Side-chain changes in a minibinder for a nucleotidyltransferase

Our target is a nucleotidyltransferase from Gammaproteobacteria: MPEQQLSVDVLRKALASLKKAVAKHKDEYVRDAAIRRFEYAYELTYQRLKYCLVQDEGIAQVRRLSRKDLIRLAAEKGLIENAAAWFDYHAARNEAYEHNDETAERIYLIAARFLPDANLLLAELERRNAKPG

We start from this minibinder: SEELLRRIRSLESRPVEIELRQLAIARAQAAAPGGRLGESDDEDDPELEEELLRLMEELIETEKALREARARAA

This is the structural model for those sequences.
């Protein structure tokens, strides 16, 4: 079996779930659901970036990286296209628990923008799983 | 050999167990308020983040051992 199959399957399902929420007629409950789904999907993508970099660079090097440096290295390795966008995704994830409509509306828009970037990463992860070990 | 097949069976369950633990931590981190966790500027709980790295290292080591055992059995 491919080594990362469970984690990649879970990410695929999390992104499909986020897509369904973003595609629904928006109301306060759909918005809040989309934000929660984004938070989980983002965390899954971040951990997958880290896993790939540990495989490529070794755990000692990855342990030394700041989050921004990890995201920059992921972009250098072609796992993601735009490090600056992923800085925004991480910042949005850290803000998601404020009960503030203005913040929630902004995070909702960021969550919708995250989908295509996260799906590009998912495609790269699926390509890696298809290659012989 | 029978010993090699036993080793493969014992190793085969371990990656899923590790990934399930990682997913549980990821779920908990996703539910936690940002900023309030921080002993770091980046809002991650440093103890949970270190646990995730240890699990990641174990996962990679286990996957390697499984690949090697399966290659020997083929």
């Amino acid at each position: 079996m491919p080594e990362q199959q469970l984690s990649v399957d879970v990410l695929r399902k999390a992104l499909a779930s986020l897509k369904k929420a973003v595609a629904k007629h928006k109301d306060e409950y759909v918005r809040d659901a989309a934000i929660r789904r984004f938070e989980y999907a983002y965390e899954l993508t971040y951990q997958r970036l880290k896993y790939c970099l540990v495989q490529d660079e070794g755990i000692a090097q990855v342990r030394r990286l700041s989050r921004k440096d990890l995201i920059r290295l992921a972009a250098e390795k072609g796992l993601i296209e735009n490090a600056a966008a992923w800085f925004d995704y991480h910042a949005a994830r850290n803000e998601a628990y404020e009960h503030n409509d203005e913040t929630a509306e902004r995070i909702y828009l960021i969550a919708a923008r995250f989908l295509p970037d996260a799906n590009l990463l998912l495609a790269e992860l699926e390509r890696r799983n298809a290659k012989p070990g | 050999s029978e010993e090699l097949l036993r080793r493969i069976r014992s190793l085969e369950s371990r990656p899923v167990e590790i990934e399930l633990r990682q997913l549980a931590i990821a779920r908990a981190q996703a539910a936690a308020p940002g900023g309030r966790l921080g002993e770091s500027d980046d809002e991650d709980d440093p103890e949970l983040e270190e646990e995730l790295l240890r699990l990641m290292e174990e996962l990679i080591e286990t996957e390697k051992a499984l690949r090697e055992a399966r290659a020997r059995a083929a």

Every structure and outcome here is a computed prediction about the interface, and none has been measured.

We begin with three substitutions in the binder: asparagine in place of Glu19, lysine in place of Arg27 and tryptophan in place of Glu49. On the target, the original residues respectively hydrogen-bond to Ser7, lean on Tyr40 and form a salt bridge with Lys50. The combination is expected to hurt. Asn19 loses the bond to the backbone of target Ser7, Lys27 hardly reaches its partner, and Trp49 lies against target Tyr46, Lys50 and Arg67. Added bulk apparently cannot repay the lost polar contacts, so the starting design remains the incumbent, our best so far.

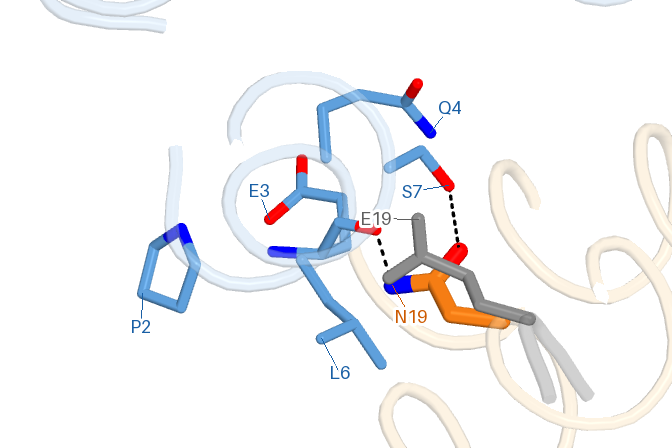
Asparagine (orange) in place of Glu19 (gray), with target residues including Glu3, Leu6 and Ser7 in blue. The close-ups each come from a single predicted structure, whose polar contacts are dashed; the text follows the consensus of the predictions, so the two can differ.

Next come isoleucine in place of Glu50, which pairs with target Arg63, and methionine in place of Leu59, which rests on target Tyr51. These are expected to hurt badly. No reliable bound arrangement emerges, so we can only suspect the loss of the negative charge.

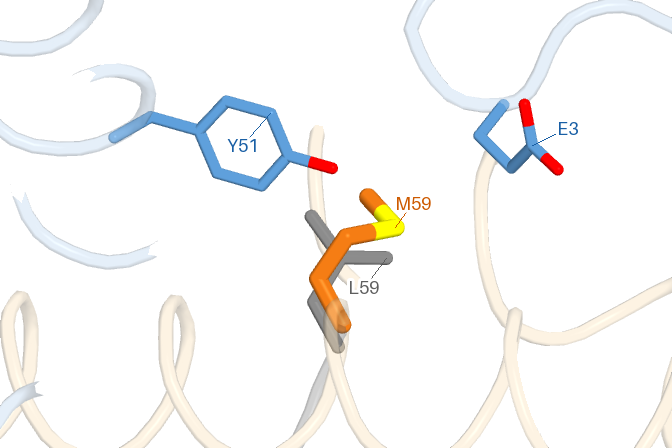
Methionine in place of Leu59, overlaid on the earlier pose beside target Glu3 and Tyr51.

Now take aspartate in place of both Glu49, the partner of target Lys50, and Glu63, which hydrogen-bonds to target Tyr51. Shortening these acids is expected to hurt. The binder shifts, and Asp63 keeps its hydrogen bond while Asp49 loses the salt bridge. Reduced reach may matter, though we cannot separate the two substitutions.

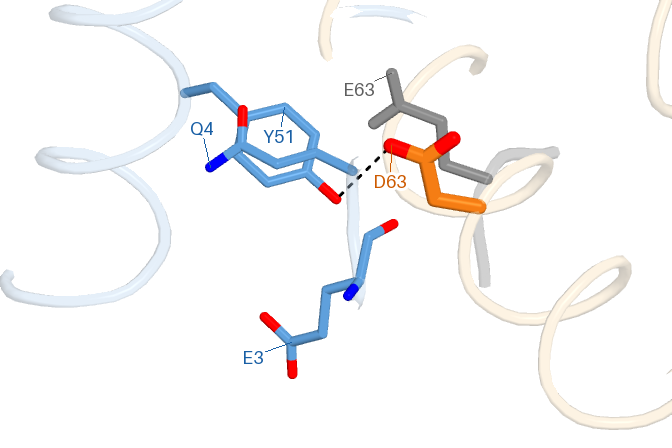
Aspartate in place of Glu63 near target Glu3 and Tyr51, with the old binder overlaid on the new pose.

In the binder's loop, we put tyrosine in place of both Glu43 and Asp44. The former has no regular partner, while the latter forms salt bridges with target Arg67 and Arg93, close to the target's own Glu43. This round is expected to hurt. Tyr43 finds no partner, Tyr44 only grazes target Arg63, and the binder moves. Neutral rings probably suit those arginines less well than an acid does.

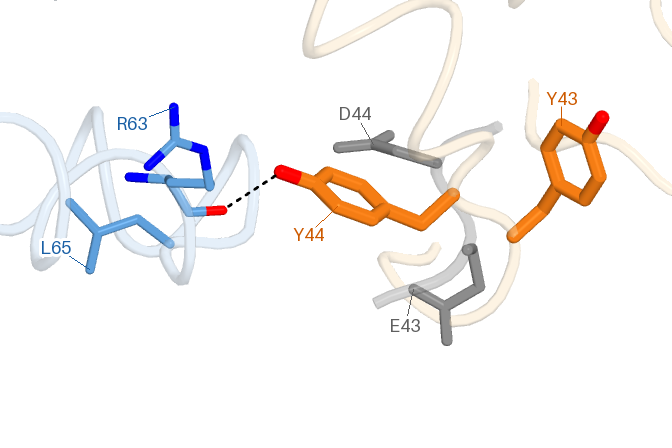
Tyrosines in place of binder Glu43 and Asp44, with target Arg63 and Leu65.

What about histidine in place of Glu19, which holds target Leu6 and Ser7, and lysine in place of Ala30, which sits against target Tyr40? The pair is expected to hurt. In a shifted pose, His19 meets target Leu44, and Lys30 reaches target Asn94 and Tyr97. Losing the glutamate's hydrogen bonds is a plausible contributor.

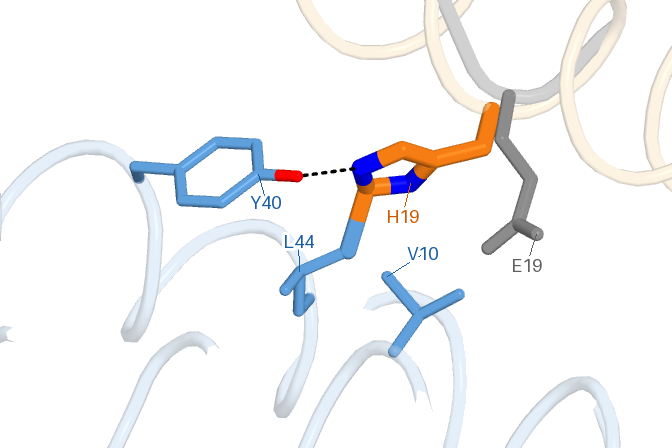
Histidine in place of Glu19, with target Val10, Tyr40 and Leu44.

The next round has aspartate in place of binder Glu43 and methionine in place of Arg70, neither of which steadily touches the target. It is expected to make little difference, and the incumbent stays. Asp43 remains unengaged and Met70 just brushes target Met1, so there seems little to gain or lose.

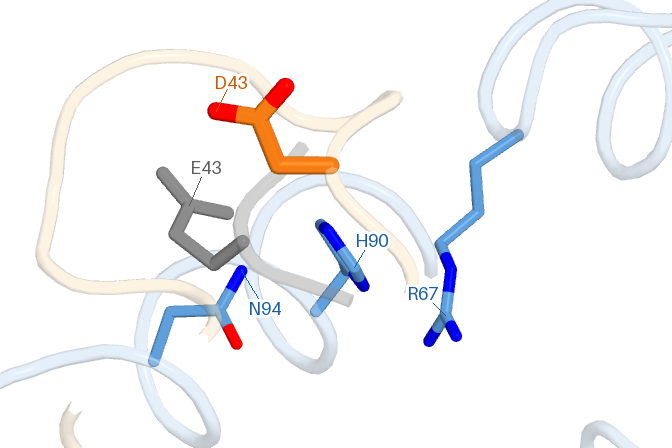
Aspartate in place of binder Glu43, with target Arg67, His90 and Asn94.

Consider threonine in place of Leu23, which nestles against target Leu6 and Val10, together with leucine in place of Glu49, the acid facing target Lys50. This is expected to hurt a great deal. The binder cannot be placed with confidence, perhaps because a hydrophobic contact and a charge pair are disturbed at once.

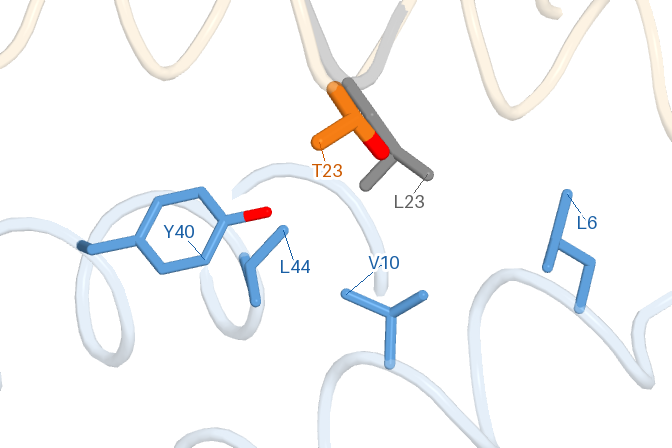
Threonine in place of Leu23, overlaid on the earlier pose beside target Leu6 and Val10.

Then we have phenylalanine in place of Leu20, aspartate in place of Glu50 and proline in place of Met56. On the target, the leucine touches Leu6, the glutamate pairs with Arg63, and the methionine spans Lys50 and Tyr51. The set is expected to hurt severely, and it yields no dependable pose. Proline lacks the backbone hydrogen a helix needs, making it a likely suspect within the second helix.

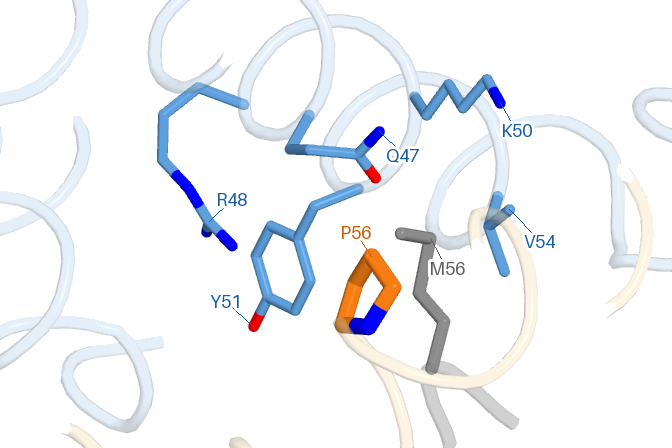
Proline in place of Met56, with target Gln47, Lys50 and Tyr51.

We move to proline in place of Glu49, the partner of target Lys50, and glutamine in place of the unengaged Arg70. These substitutions are expected to hurt greatly. The binder's position is again uncertain. Proline removes the charge and may also distort the second helix.

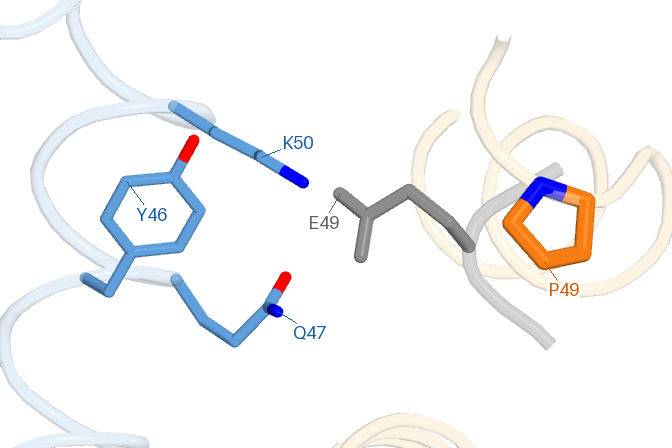
Proline in place of Glu49, with target Tyr46, Gln47 and Lys50.

Back in the loop, we try leucine in place of Ala32, which has no lasting contact, and proline in place of Gly34, which skims target Asn94. This pair is expected to help, and it becomes the incumbent. Pro34 settles against target Asn94, Leu32 lightly touches target Arg93, and binder Gln29 gains a backbone hydrogen bond with that arginine. Exchanging flexible glycine for proline may steady the loop, though neither substitution is tested alone.

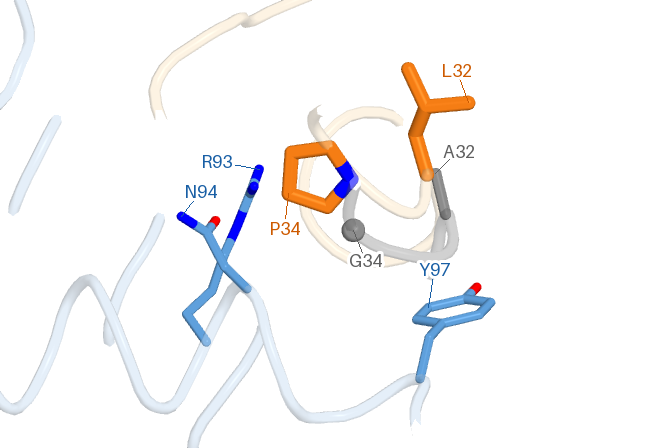
Proline in place of Gly34 and leucine in place of Ala32, with target Arg93, Asn94 and Tyr97.

From there, we put methionine in place of Gln22, which has a backbone hydrogen bond with target Gln47, and alanine in place of Leu32, at the edge of target Arg93. The round is expected to help, and both substitutions carry forward. Met22 keeps the bond and adds side-chain contact with the same glutamine, while the restored Ala32 makes backbone hydrogen bonds with target Arg93 and Tyr97. Both sites appear to fit more closely, which suggests the earlier gain does not depend on leucine.

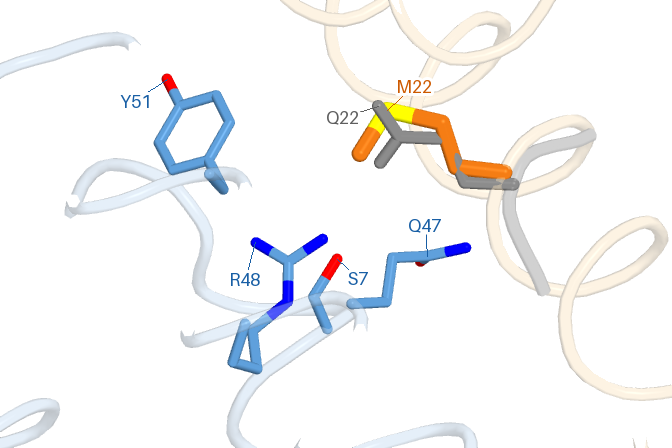
Methionine in place of Gln22, with target Gln47, Arg48 and Tyr51.

Now we have valine in place of Glu19 and threonine in place of Ile25. On the target, the glutamate touches Gln4 and Leu6 and bonds to Ser7, while the isoleucine just reaches Gln47. Together they are expected to hurt badly. The binder adopts a different pose, with Val19 against target Tyr40 and Leu44 and Thr25 out of steady contact. Valine's side chain cannot hydrogen-bond, so an anchor has probably gone.

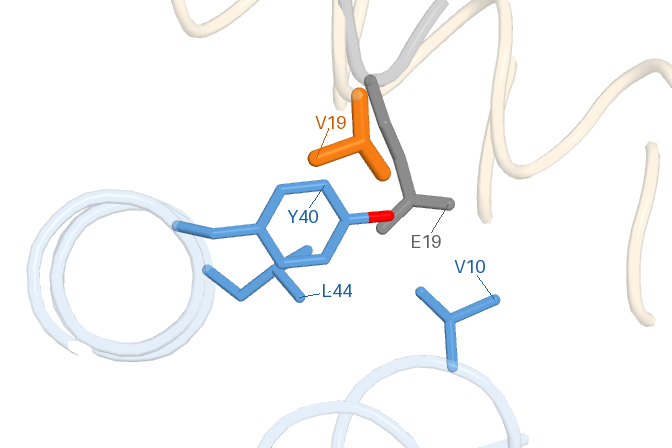
Valine in place of Glu19, with target Val10, Tyr40 and Leu44.

Next are asparagine in place of Met22, glutamate in place of Gln29 and tyrosine in place of Ala30. The methionine lies on target Gln47, the glutamine on target Glu43, and the alanine on target Tyr40 and Glu43. This trio is expected to hurt. Asn22 retains only the backbone bond, Glu29 brings a negative charge beside target Glu43, and Tyr30 meets target Glu39 and Tyr40. Lost packing and charge repulsion could both contribute.

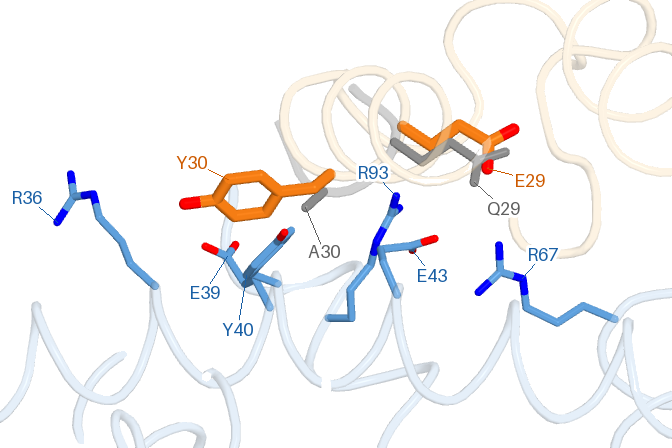
Tyrosine in place of Ala30 and glutamate in place of Gln29, with target Glu39, Tyr40 and Glu43.

Suppose we put glutamate in place of Ser13, lysine in place of Pro15 and proline in place of Asp41, all positions without a steady target contact. These are expected to help, giving us a new incumbent. Glu13 stays free, Lys15 hydrogen-bonds to the backbone of target Gln4, and Pro41 rests against target Arg64 and Ser66. Binder Arg36 and Gly38 also gain backbone hydrogen bonds, with target Asn94 and Ser66 respectively. A firmer loop and a first helix relieved of proline may share the credit.

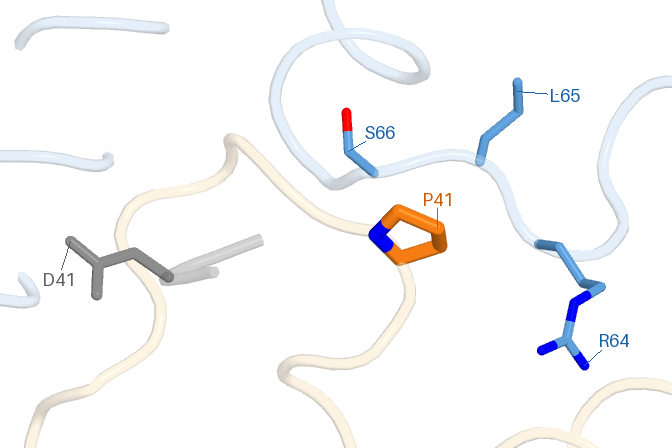
Proline in place of Asp41, with target Arg64, Leu65 and Ser66.

Another round brings alanine in place of Arg27, proline in place of Leu37 and aspartate in place of Glu49. On the target, the arginine leans on Tyr40, the leucine skims Lys68, His90 and Asn94, and the glutamate pairs with Lys50. The expected effect is roughly neutral, so we keep the incumbent. Ala27 scarcely reaches the tyrosine and Pro37 has no steady partner, but Asp49 preserves the salt bridge this time. New contacts from binder Asp42 to target Arg67, Lys68 and His90 may offset hydrogen bonds lost elsewhere in the loop.

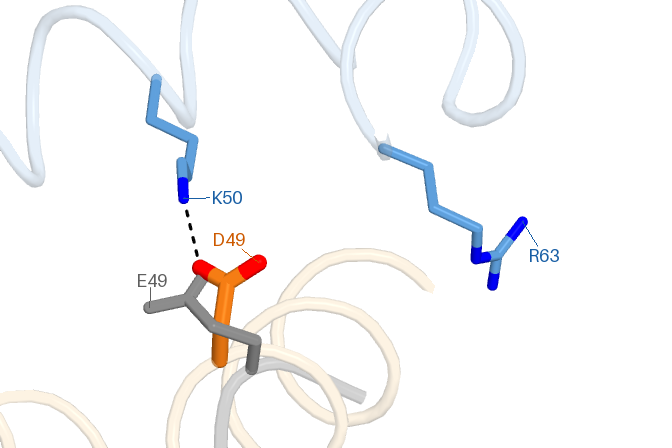
Aspartate in place of Glu49, with target Lys50 and Arg63.

Take alanine in place of Leu23, leucine in place of Ala26 and phenylalanine in place of Leu59. Leu23 covers target Leu6 and Val10, Ala26 brushes target Glu43, Leu44 and Gln47, and Leu59 meets target Tyr51. The substitutions are expected to hurt substantially. Leu26 contacts target Gln47 and Phe59 stays on the tyrosine, but Ala23 loses its hold. Alanine is probably too small for that hydrophobic patch, although the added bulk elsewhere may also cost something.

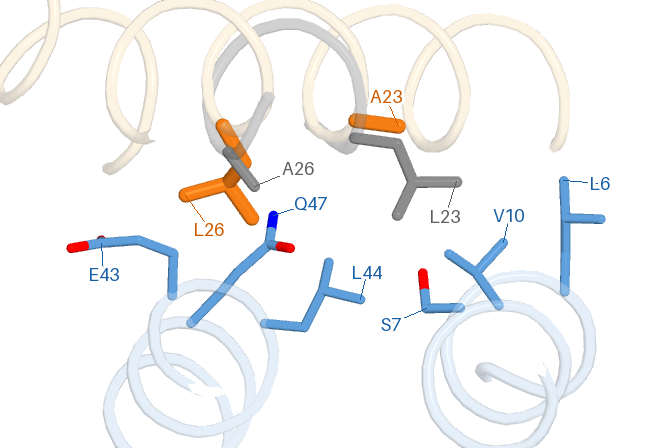
Leucine in place of Ala26 and alanine in place of Leu23, with target Leu6, Val10 and Gln47.

We turn to lysine in place of both Glu19 and Leu23, with valine in place of Ala31. On the target, the glutamate engages Gln5, Leu6 and Ser7, the leucine covers Leu6 and Val10, and the alanine grazes Arg93. This is expected to hurt a great deal. The binder shifts, leaving Lys19 bonded to the backbone of target Glu3, Lys23 against target Val10 and Val31 just touching target Tyr97. Lysine cannot accept hydrogen bonds as glutamate does, and its charge likely suits the hydrophobic patch poorly.

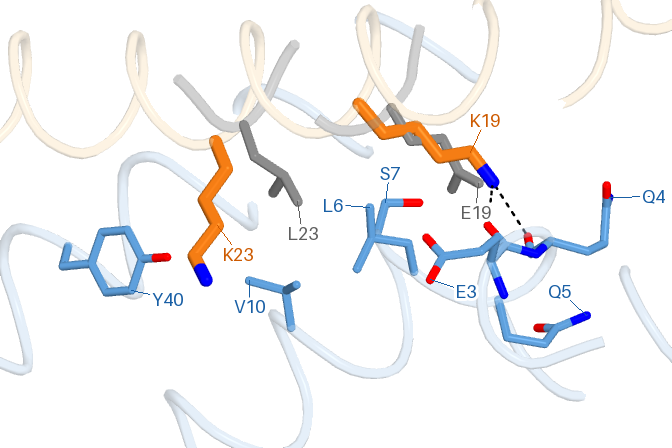
Lysines in place of Glu19 and Leu23, with target Glu3, Leu6, Ser7 and Val10.

The best design overall therefore carries Glu13, Lys15, Met22, Pro34 and Pro41. It is predicted to be far better than the start, with a confidently modelled interface. Here is its sequence: SEELLRRIRSLEERKVEIELRMLAIARAQAAAPPGRLGESPDEDDPELEEELLRLMEELIETEKALREARARAA

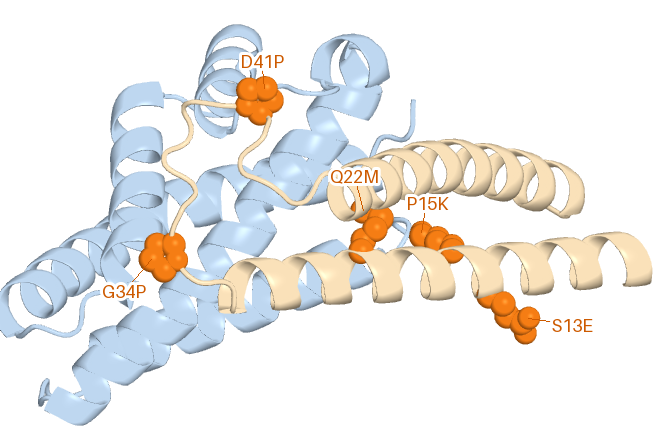
The final complex, with the target in pale blue, the binder in pale orange and side chains that differ from the start as orange spheres.

So what does this target want? Our substitutions come in groups, so each position's role is an inference. On the first helix, the predictions favor Glu19 accepting hydrogen bonds from target Leu6 and Ser7, beside hydrophobic Leu20 and Leu23 on the patch formed by target Leu6 and Val10. They also favor a long nonpolar Met22 against target Gln47, and neutral Gln29 and small Ala30 near target Glu43.

On the second helix, they favor hydrophobic Met56, Leu59 and Ile60 around target Tyr51, with acids at binder positions 49 and 50 facing target Lys50 and Arg63. In the loop, they favor Pro34 against target Asn94 and Tyr97, Pro41 against target Arg64 and Ser66, and acidic Asp44 opposite target Arg67. They argue against replacing binder Glu19, shrinking or charging Leu23, removing those paired acids, and putting proline inside the second helix.